The target is IscA from Micrococcales, an iron-binding protein involved in iron-sulfur cluster assembly.

Target sequence: MLTVTDNAQAAVKGLTADQTLPESAGLRLSLADDPGKLEVAVVSQPQPTDQVVAGSDANVYVAEDCAEVLEDQTLDAGQTADGIGFSLVPQHAG

Starting nanobody: DVQLQASGGGSVQAGGSLRLSCVASQNIETIYWMGWYRQVPGSQRERVALILGDLVNYAGSVEGRFTISRDNAKNSIYLQMNNLKPEDSAVYYCRALKRGTYWGQGTQVTVSS

Predicted complex (target, then binder):
């Protein structure tokens, strides 16, 4: 199951803090148009088939088609040269 | 449709190694992700390893012993299986996700104690 760090939860809350967004707004992980890549996007609500990441205070949604790939991953966030960025870290370092 | 051909199975003693190959009928750069699953009779197929771009994912029972890799020029993925154990015995299946999911025919792996 995908897990979400405290840093990533805070980043999602910051991105969805806009008062024009509904309470269901969150971060959605999905397949990018570029094969072999994942997309991270702010959405107003999950799609009906999305999985909702349990144990996260912030709303994080996973598209059905990429859920298996993310099963052993942790979503993290941090400061990059271009601002706040998200990354995936294996739950068990190999 | 994506057609997948898996090979490289066989019999090996515990502690040995095998390398599975899966060749796709389409350019694998157009496939979102691929991977390996395994099944023993009477059980559901279980995830072994997945690859999406540079992201790899392993089942905990094989982490550190198995390595998934990709060769775009050969339209292939591979599973290097080291330090094999009898519990690794199963039929191994290749899987691809594009607009749908596609499975190869299985290849048998048998590990003797």

The site combines an acidic helical stretch (Glu68 to Glu71), neighboring loops containing Gly36, Asp65 and Asp72, and strand residues including Leu31 and Gln73. Numbering is sequential along each chain, not an antibody scheme.

All structures and binding effects here come from prediction rather than measurement. Each mutant is built on, and compared with, the best design so far: the incumbent.

## Position 29

What does Glu29 to Ile do in the nanobody's CDR1? The mutant is predicted to bind more weakly. Glu29 only grazes the target's Pro35, which hardly explains the loss, and the mutant's pose is uncertain.

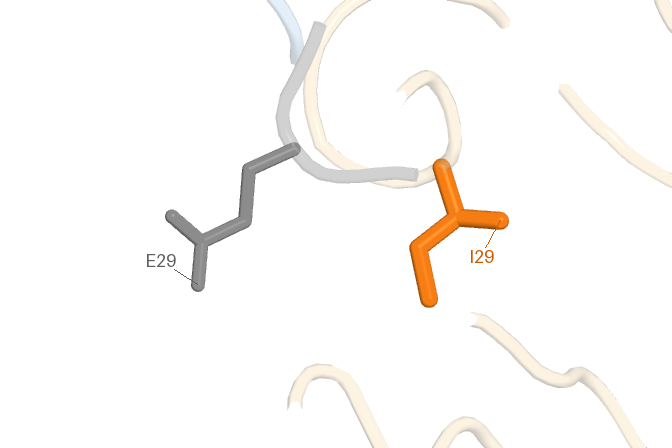
Glu29 to Ile, overlaid on the earlier pose with no target residue nearby; close-ups show old side chains gray, new ones orange and target residues blue. Here and below, any dashes link polar atoms that lie close in one sampled model; some don't hold up in repeat predictions, and the text doesn't count them.

## Position 57

How does Asn57 to His fare in CDR2? Predicted binding weakens. Asn57 rests against the target's Asp72, where a ring may fit poorly, though the mutant cannot be placed reliably.

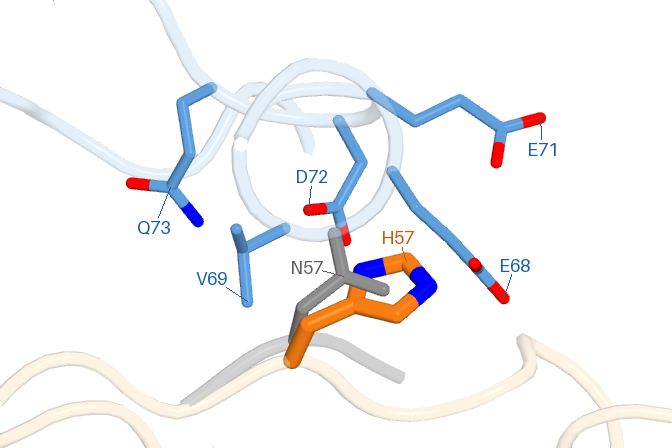
Asn57 to His, with target residues Glu68, Val69, Glu71, Asp72 and Gln73.

## Position 58

What about Tyr58 to Val, next door? This mutant is predicted to bind far more tightly and becomes the incumbent. Both residues merely brush the target's Asp72, but the nanobody's Asn57 gains a hydrogen bond to the target's Glu68 backbone and contact with Val69. Removing the ring may let CDR2 settle against the helix.

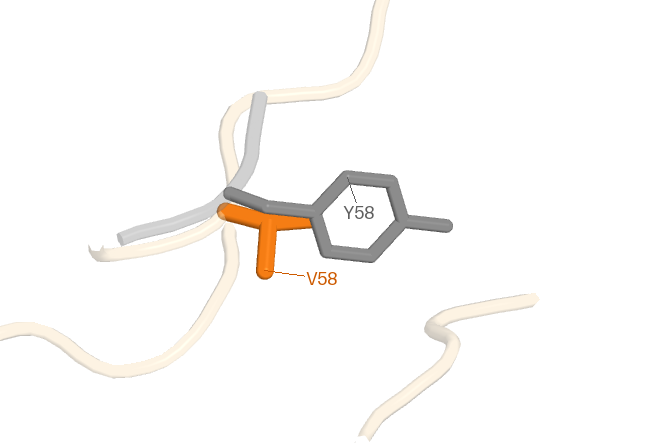
Tyr58 to Val, with no target residue close enough to draw.

## Position 32

How does CDR1 take Tyr32 to Val? Predicted binding is much weaker, and the pose unreliable. Tyr32 lies against the target's Leu31 and Pro35, a surface that short, branched valine may not reach.

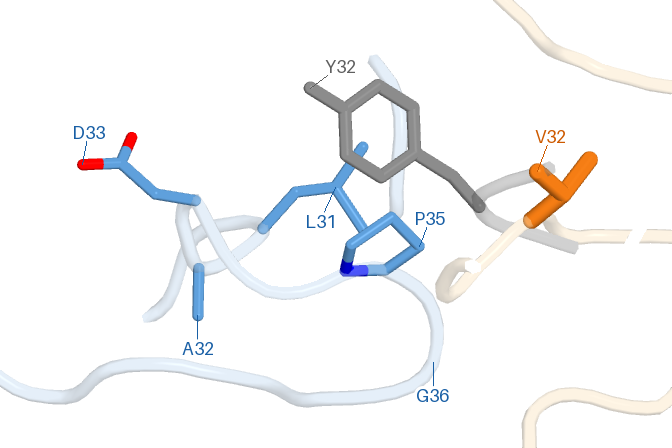
Tyr32 to Val, overlaid on the earlier pose near target residues Leu31, Pro35 and Gly36.

## Back to position 29

What happens with Glu29 to Val? The mutant is expected to bind far more weakly and has no dependable pose. Both hydrophobic replacements lose, perhaps because this position prefers a polar residue; its faint contact with the target's Pro35 offers no explanation.

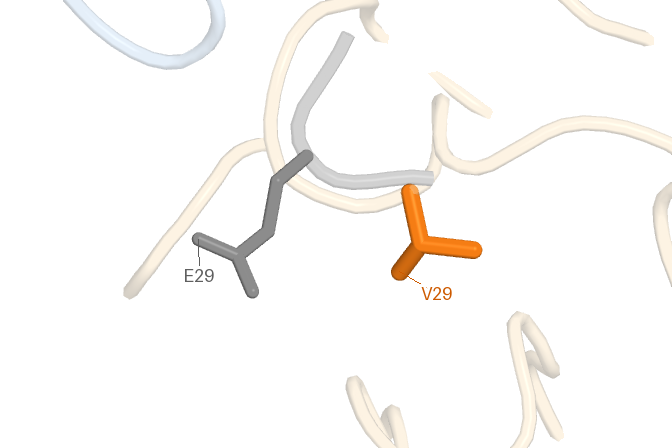
Glu29 to Val, overlaid on the earlier pose, with no target residue within drawing range.

## Position 33

What follows from Trp33 to Glu in CDR1? Predicted affinity falls sharply, leaving the pose in doubt. Trp33 hydrogen-bonds to the target's Asp65 backbone and covers Val69. Glutamate lacks both the ring and its hydrogen-bond donor, and would bring negative charge to an acidic surface.

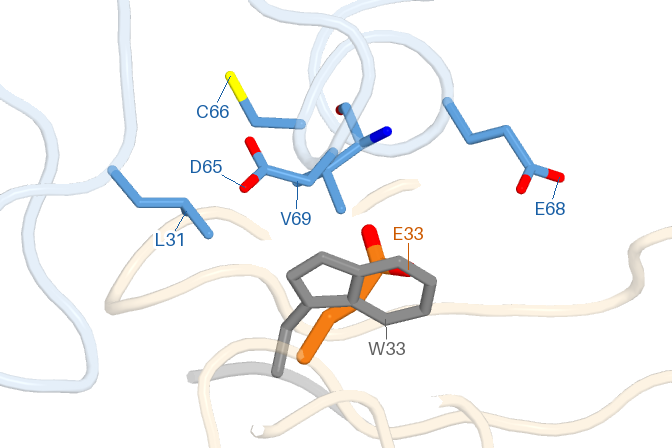
Trp33 to Glu, overlaid on the earlier pose near target residues Asp65, Glu68 and Val69.

## Position 56

How does Val56 to Tyr affect CDR2? It is predicted to bind much more weakly, with no trustworthy placement. Val56 only skims the target's Asp72 and Gln73, so contacts say little; the larger residue might disturb the loop.

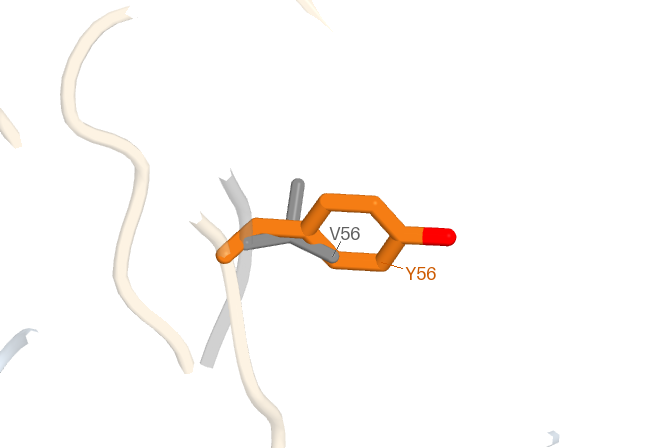
Val56 to Tyr, overlaid on the earlier pose, with no target residue near enough to show.

## Position 55

And Leu55 to Trp, also in CDR2? Modelled binding is far weaker. Leu55 nestles against the target's Val69 and Gln73. Tryptophan may be too bulky there, although its position is unresolved.

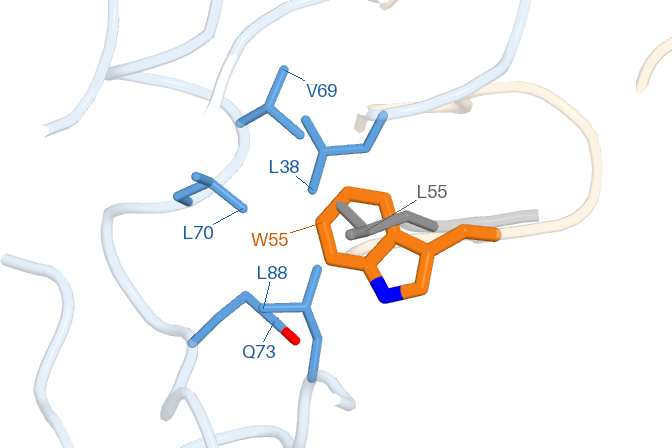
Leu55 to Trp, with target residues Leu38, Val69, Leu70, Gln73 and Leu88.

## Position 53

What does Gly53 to Ala change in CDR2? One added methyl brings much weaker predicted binding and an uncertain pose. Gly53 lightly touches the target's Gly36, and the loop may need glycine's small size or backbone freedom.

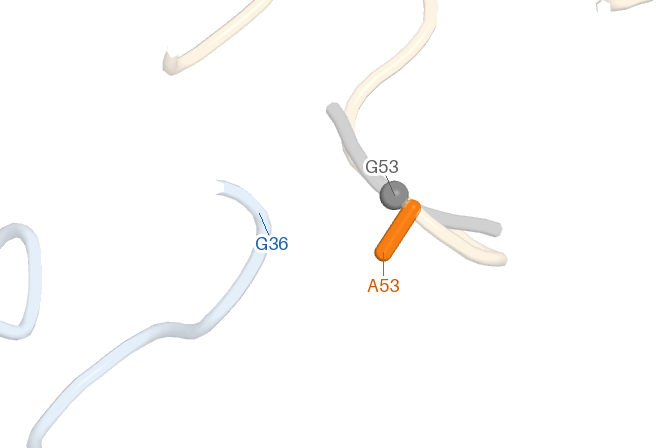
Gly53 to Ala, beside the target's Gly36.

## Back to position 32

How does Tyr32 to His compare? It is predicted to bind more tightly and takes over as incumbent. His32 keeps the contact with the target's Leu31, gives up Pro35 and gains a backbone-to-backbone hydrogen bond with Gly36. The nanobody's Tyr37 also settles against the target's Glu68. A compact ring may preserve the packing that valine presumably loses while letting the backbones approach.

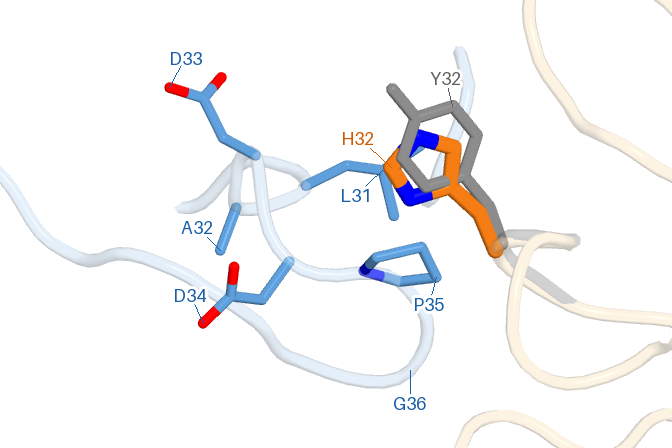
Tyr32 to His, with target residues including Leu31, Pro35 and Gly36.

## Position 97

What does Leu97 to Thr do in CDR3? Computed binding weakens greatly. Leucine leans on the target's Asp65, whereas threonine scarcely reaches it, and the nanobody's Asn57 loses a hydrogen bond to the target's Glu71. New contacts elsewhere, including hydrogen bonds to the target's Ala32 and Val69 backbones, apparently fail to compensate.

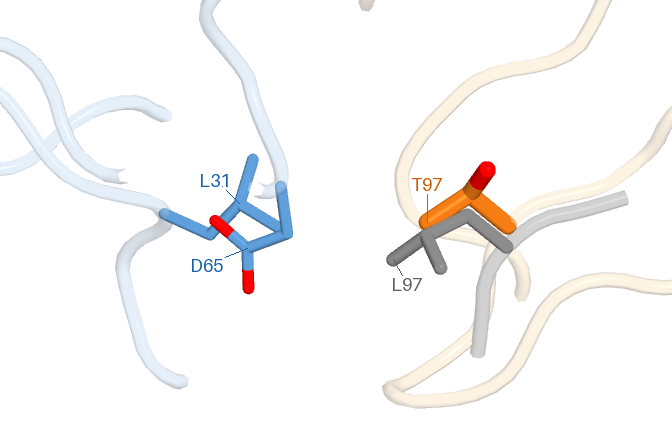
Leu97 to Thr, with target residues Leu31 and Asp65.

## Positions 53, 56 and 58

What if Gly53 to His, Val56 to His and Val58 to Ser come together? The mutant is predicted to bind far more weakly, and its placement is doubtful. The original residues only graze the target's Gly36, Asp72 and Gln73. Enlarging positions 53 and 56 echoes earlier losses, but no single mutation can be blamed.

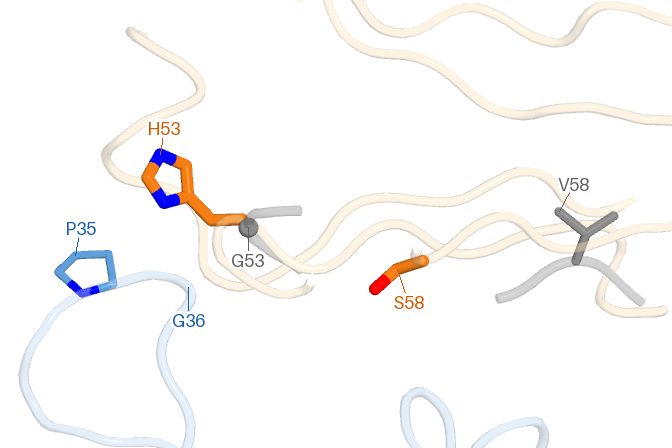
Gly53 to His and Val58 to Ser, with target residues Pro35 and Gly36.

## Positions 57, 58 and 99

How about Asn57 to Ser and Val58 to Pro, with Arg99 to Ser in CDR3? Predicted binding tightens, and all three are carried forward.

Asn57 hydrogen-bonds to the target's Glu68 backbone, Glu71 and Asp72; serine instead bonds to the Val69 backbone and Gln73. Pro58 reaches the target's Gly94, while neither residue at 99 makes lasting contact. The nanobody's Arg47 switches its salt bridge from Glu71 to Asp72, its Leu55 trades Val69 for Leu88, and its Val56 backbone bonds to Gln73. CDR2 seems to reseat, but the credit cannot be divided.

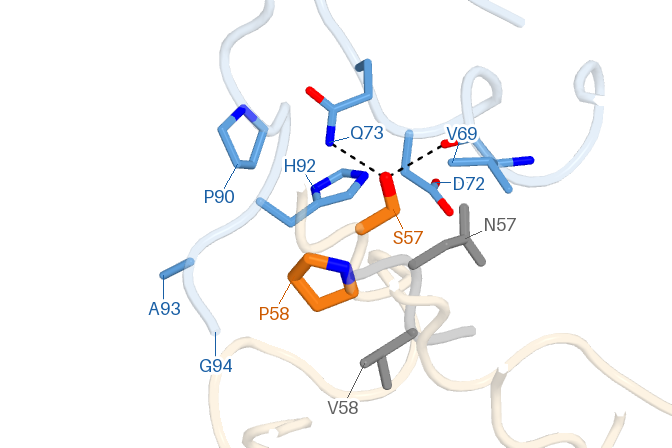
Asn57 to Ser and Val58 to Pro, with target residues including Val69, Asp72, Gln73 and Gly94.

## Back to position 58

What comes of Pro58 to Asp? Much weaker binding is predicted. Asp58 makes a backbone hydrogen bond to the target's Asp72, but brings their negative charges together and loses the Gly94 contact. Repulsion may explain why the nanobody's Arg47 loses its Asp72 salt bridge, and why its Leu55 and Ser57 let go of Gln73.

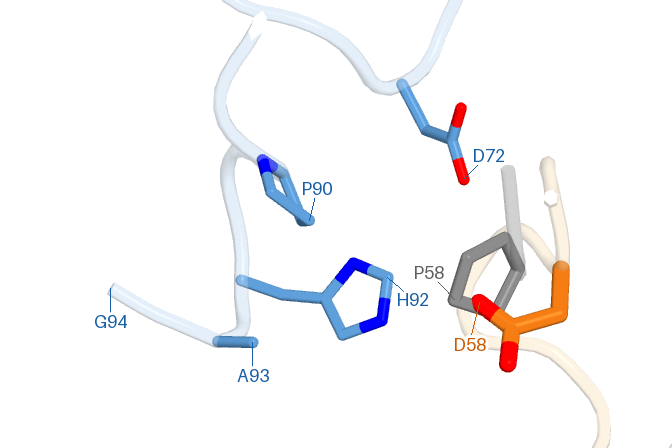
Pro58 to Asp, with target residues including Asp72, His92 and Gly94.

## Positions 53, 58 and 97

How do Gly53 to Thr, Pro58 to Ala and Leu97 to Phe combine? They are predicted to weaken binding greatly. Thr53 hydrogen-bonds to the target's Gly36 backbone, Ala58 swaps Gly94 contact for a backbone bond to Asp72, and Phe97 presses on Leu31 and Asp65, which Leu97 now only brushes. However, the nanobody's His32 loses its Gly36 bond and its Ser57 exchanges Gln73 for Asp72. The new contacts may displace more useful ones, though no mutation is isolated.

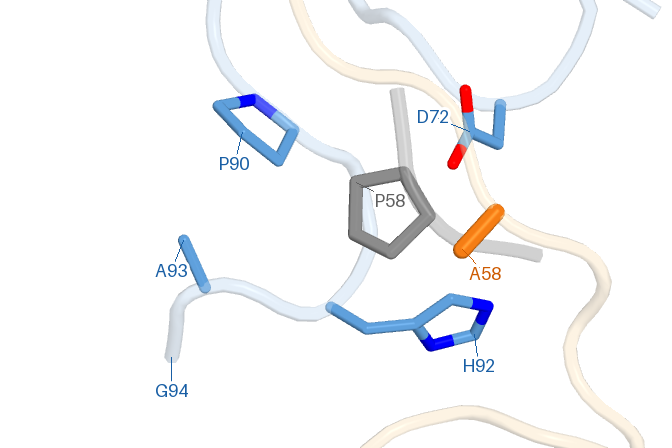
Pro58 to Ala, with target residues including Asp72, Pro90 and Gly94.

## Position 95

What does Arg95 to Met do in CDR3? The mutant is predicted to bind far more weakly, without a credible pose. Arg95 forms a salt bridge with the target's Glu68, which neutral methionine cannot replace.

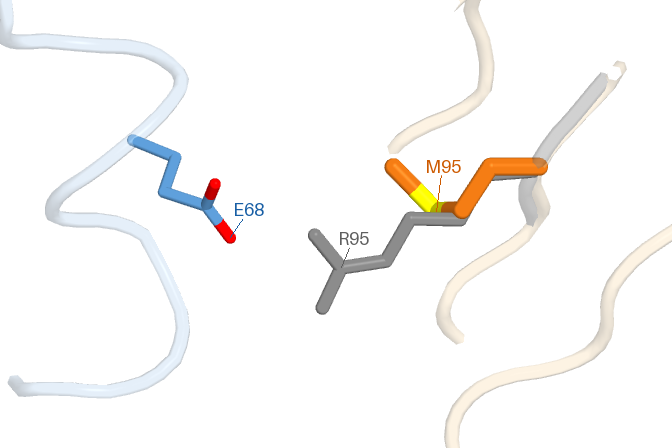
Arg95 to Met, overlaid on the earlier pose beside the target's Glu68.

## What this target wants

The best design carries Tyr32 to His, Asn57 to Ser, Tyr58 to Pro (by way of Val) and Arg99 to Ser. It is predicted to bind far more tightly than the starting nanobody, with a confidently modelled interface.

Final sequence: DVQLQASGGGSVQAGGSLRLSCVASQNIETIHWMGWYRQVPGSQRERVALILGDLVSPAGSVEGRFTISRDNAKNSIYLQMNNLKPEDSAVYYCRALKSGTYWGQGTQVTVSS

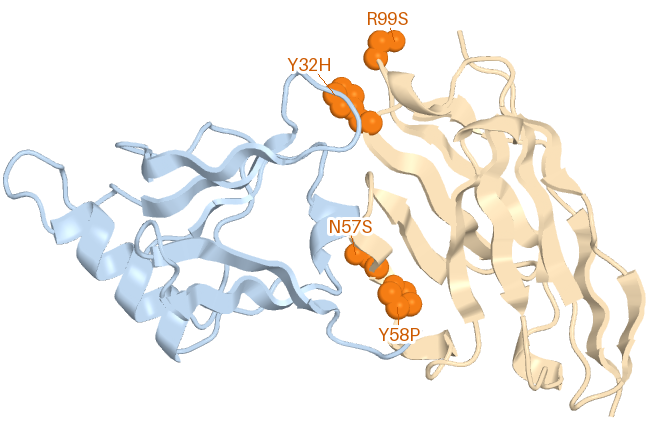
The final complex, with the target pale blue, the nanobody pale orange and side chains changed from the start as orange spheres.

The predictions favor meeting the target's acids with positive or hydrogen-bonding side chains: nanobody Arg95 and Tyr37 for Glu68, and Arg47 for Asp72. Around the target's Val69 they favor hydrophobic cover from nanobody Trp33, Leu50 and Leu52, with Leu55 against Gln73 and Leu88. Of these, only Trp33, Leu55 and Arg95 are tested by mutation.

Elsewhere on the nanobody, they favor a compact ring at 32, glycine at 53, valine at 56 and leucine at 97. Position 57 does best with a small polar residue, and 58 with a compact nonpolar one, although serine and proline succeed only in combination. They disfavor extra bulk at 53 and 55 through 57, branched hydrophobic residues at 29, and negative charge at 33 or 58, which lie close to the target's acids.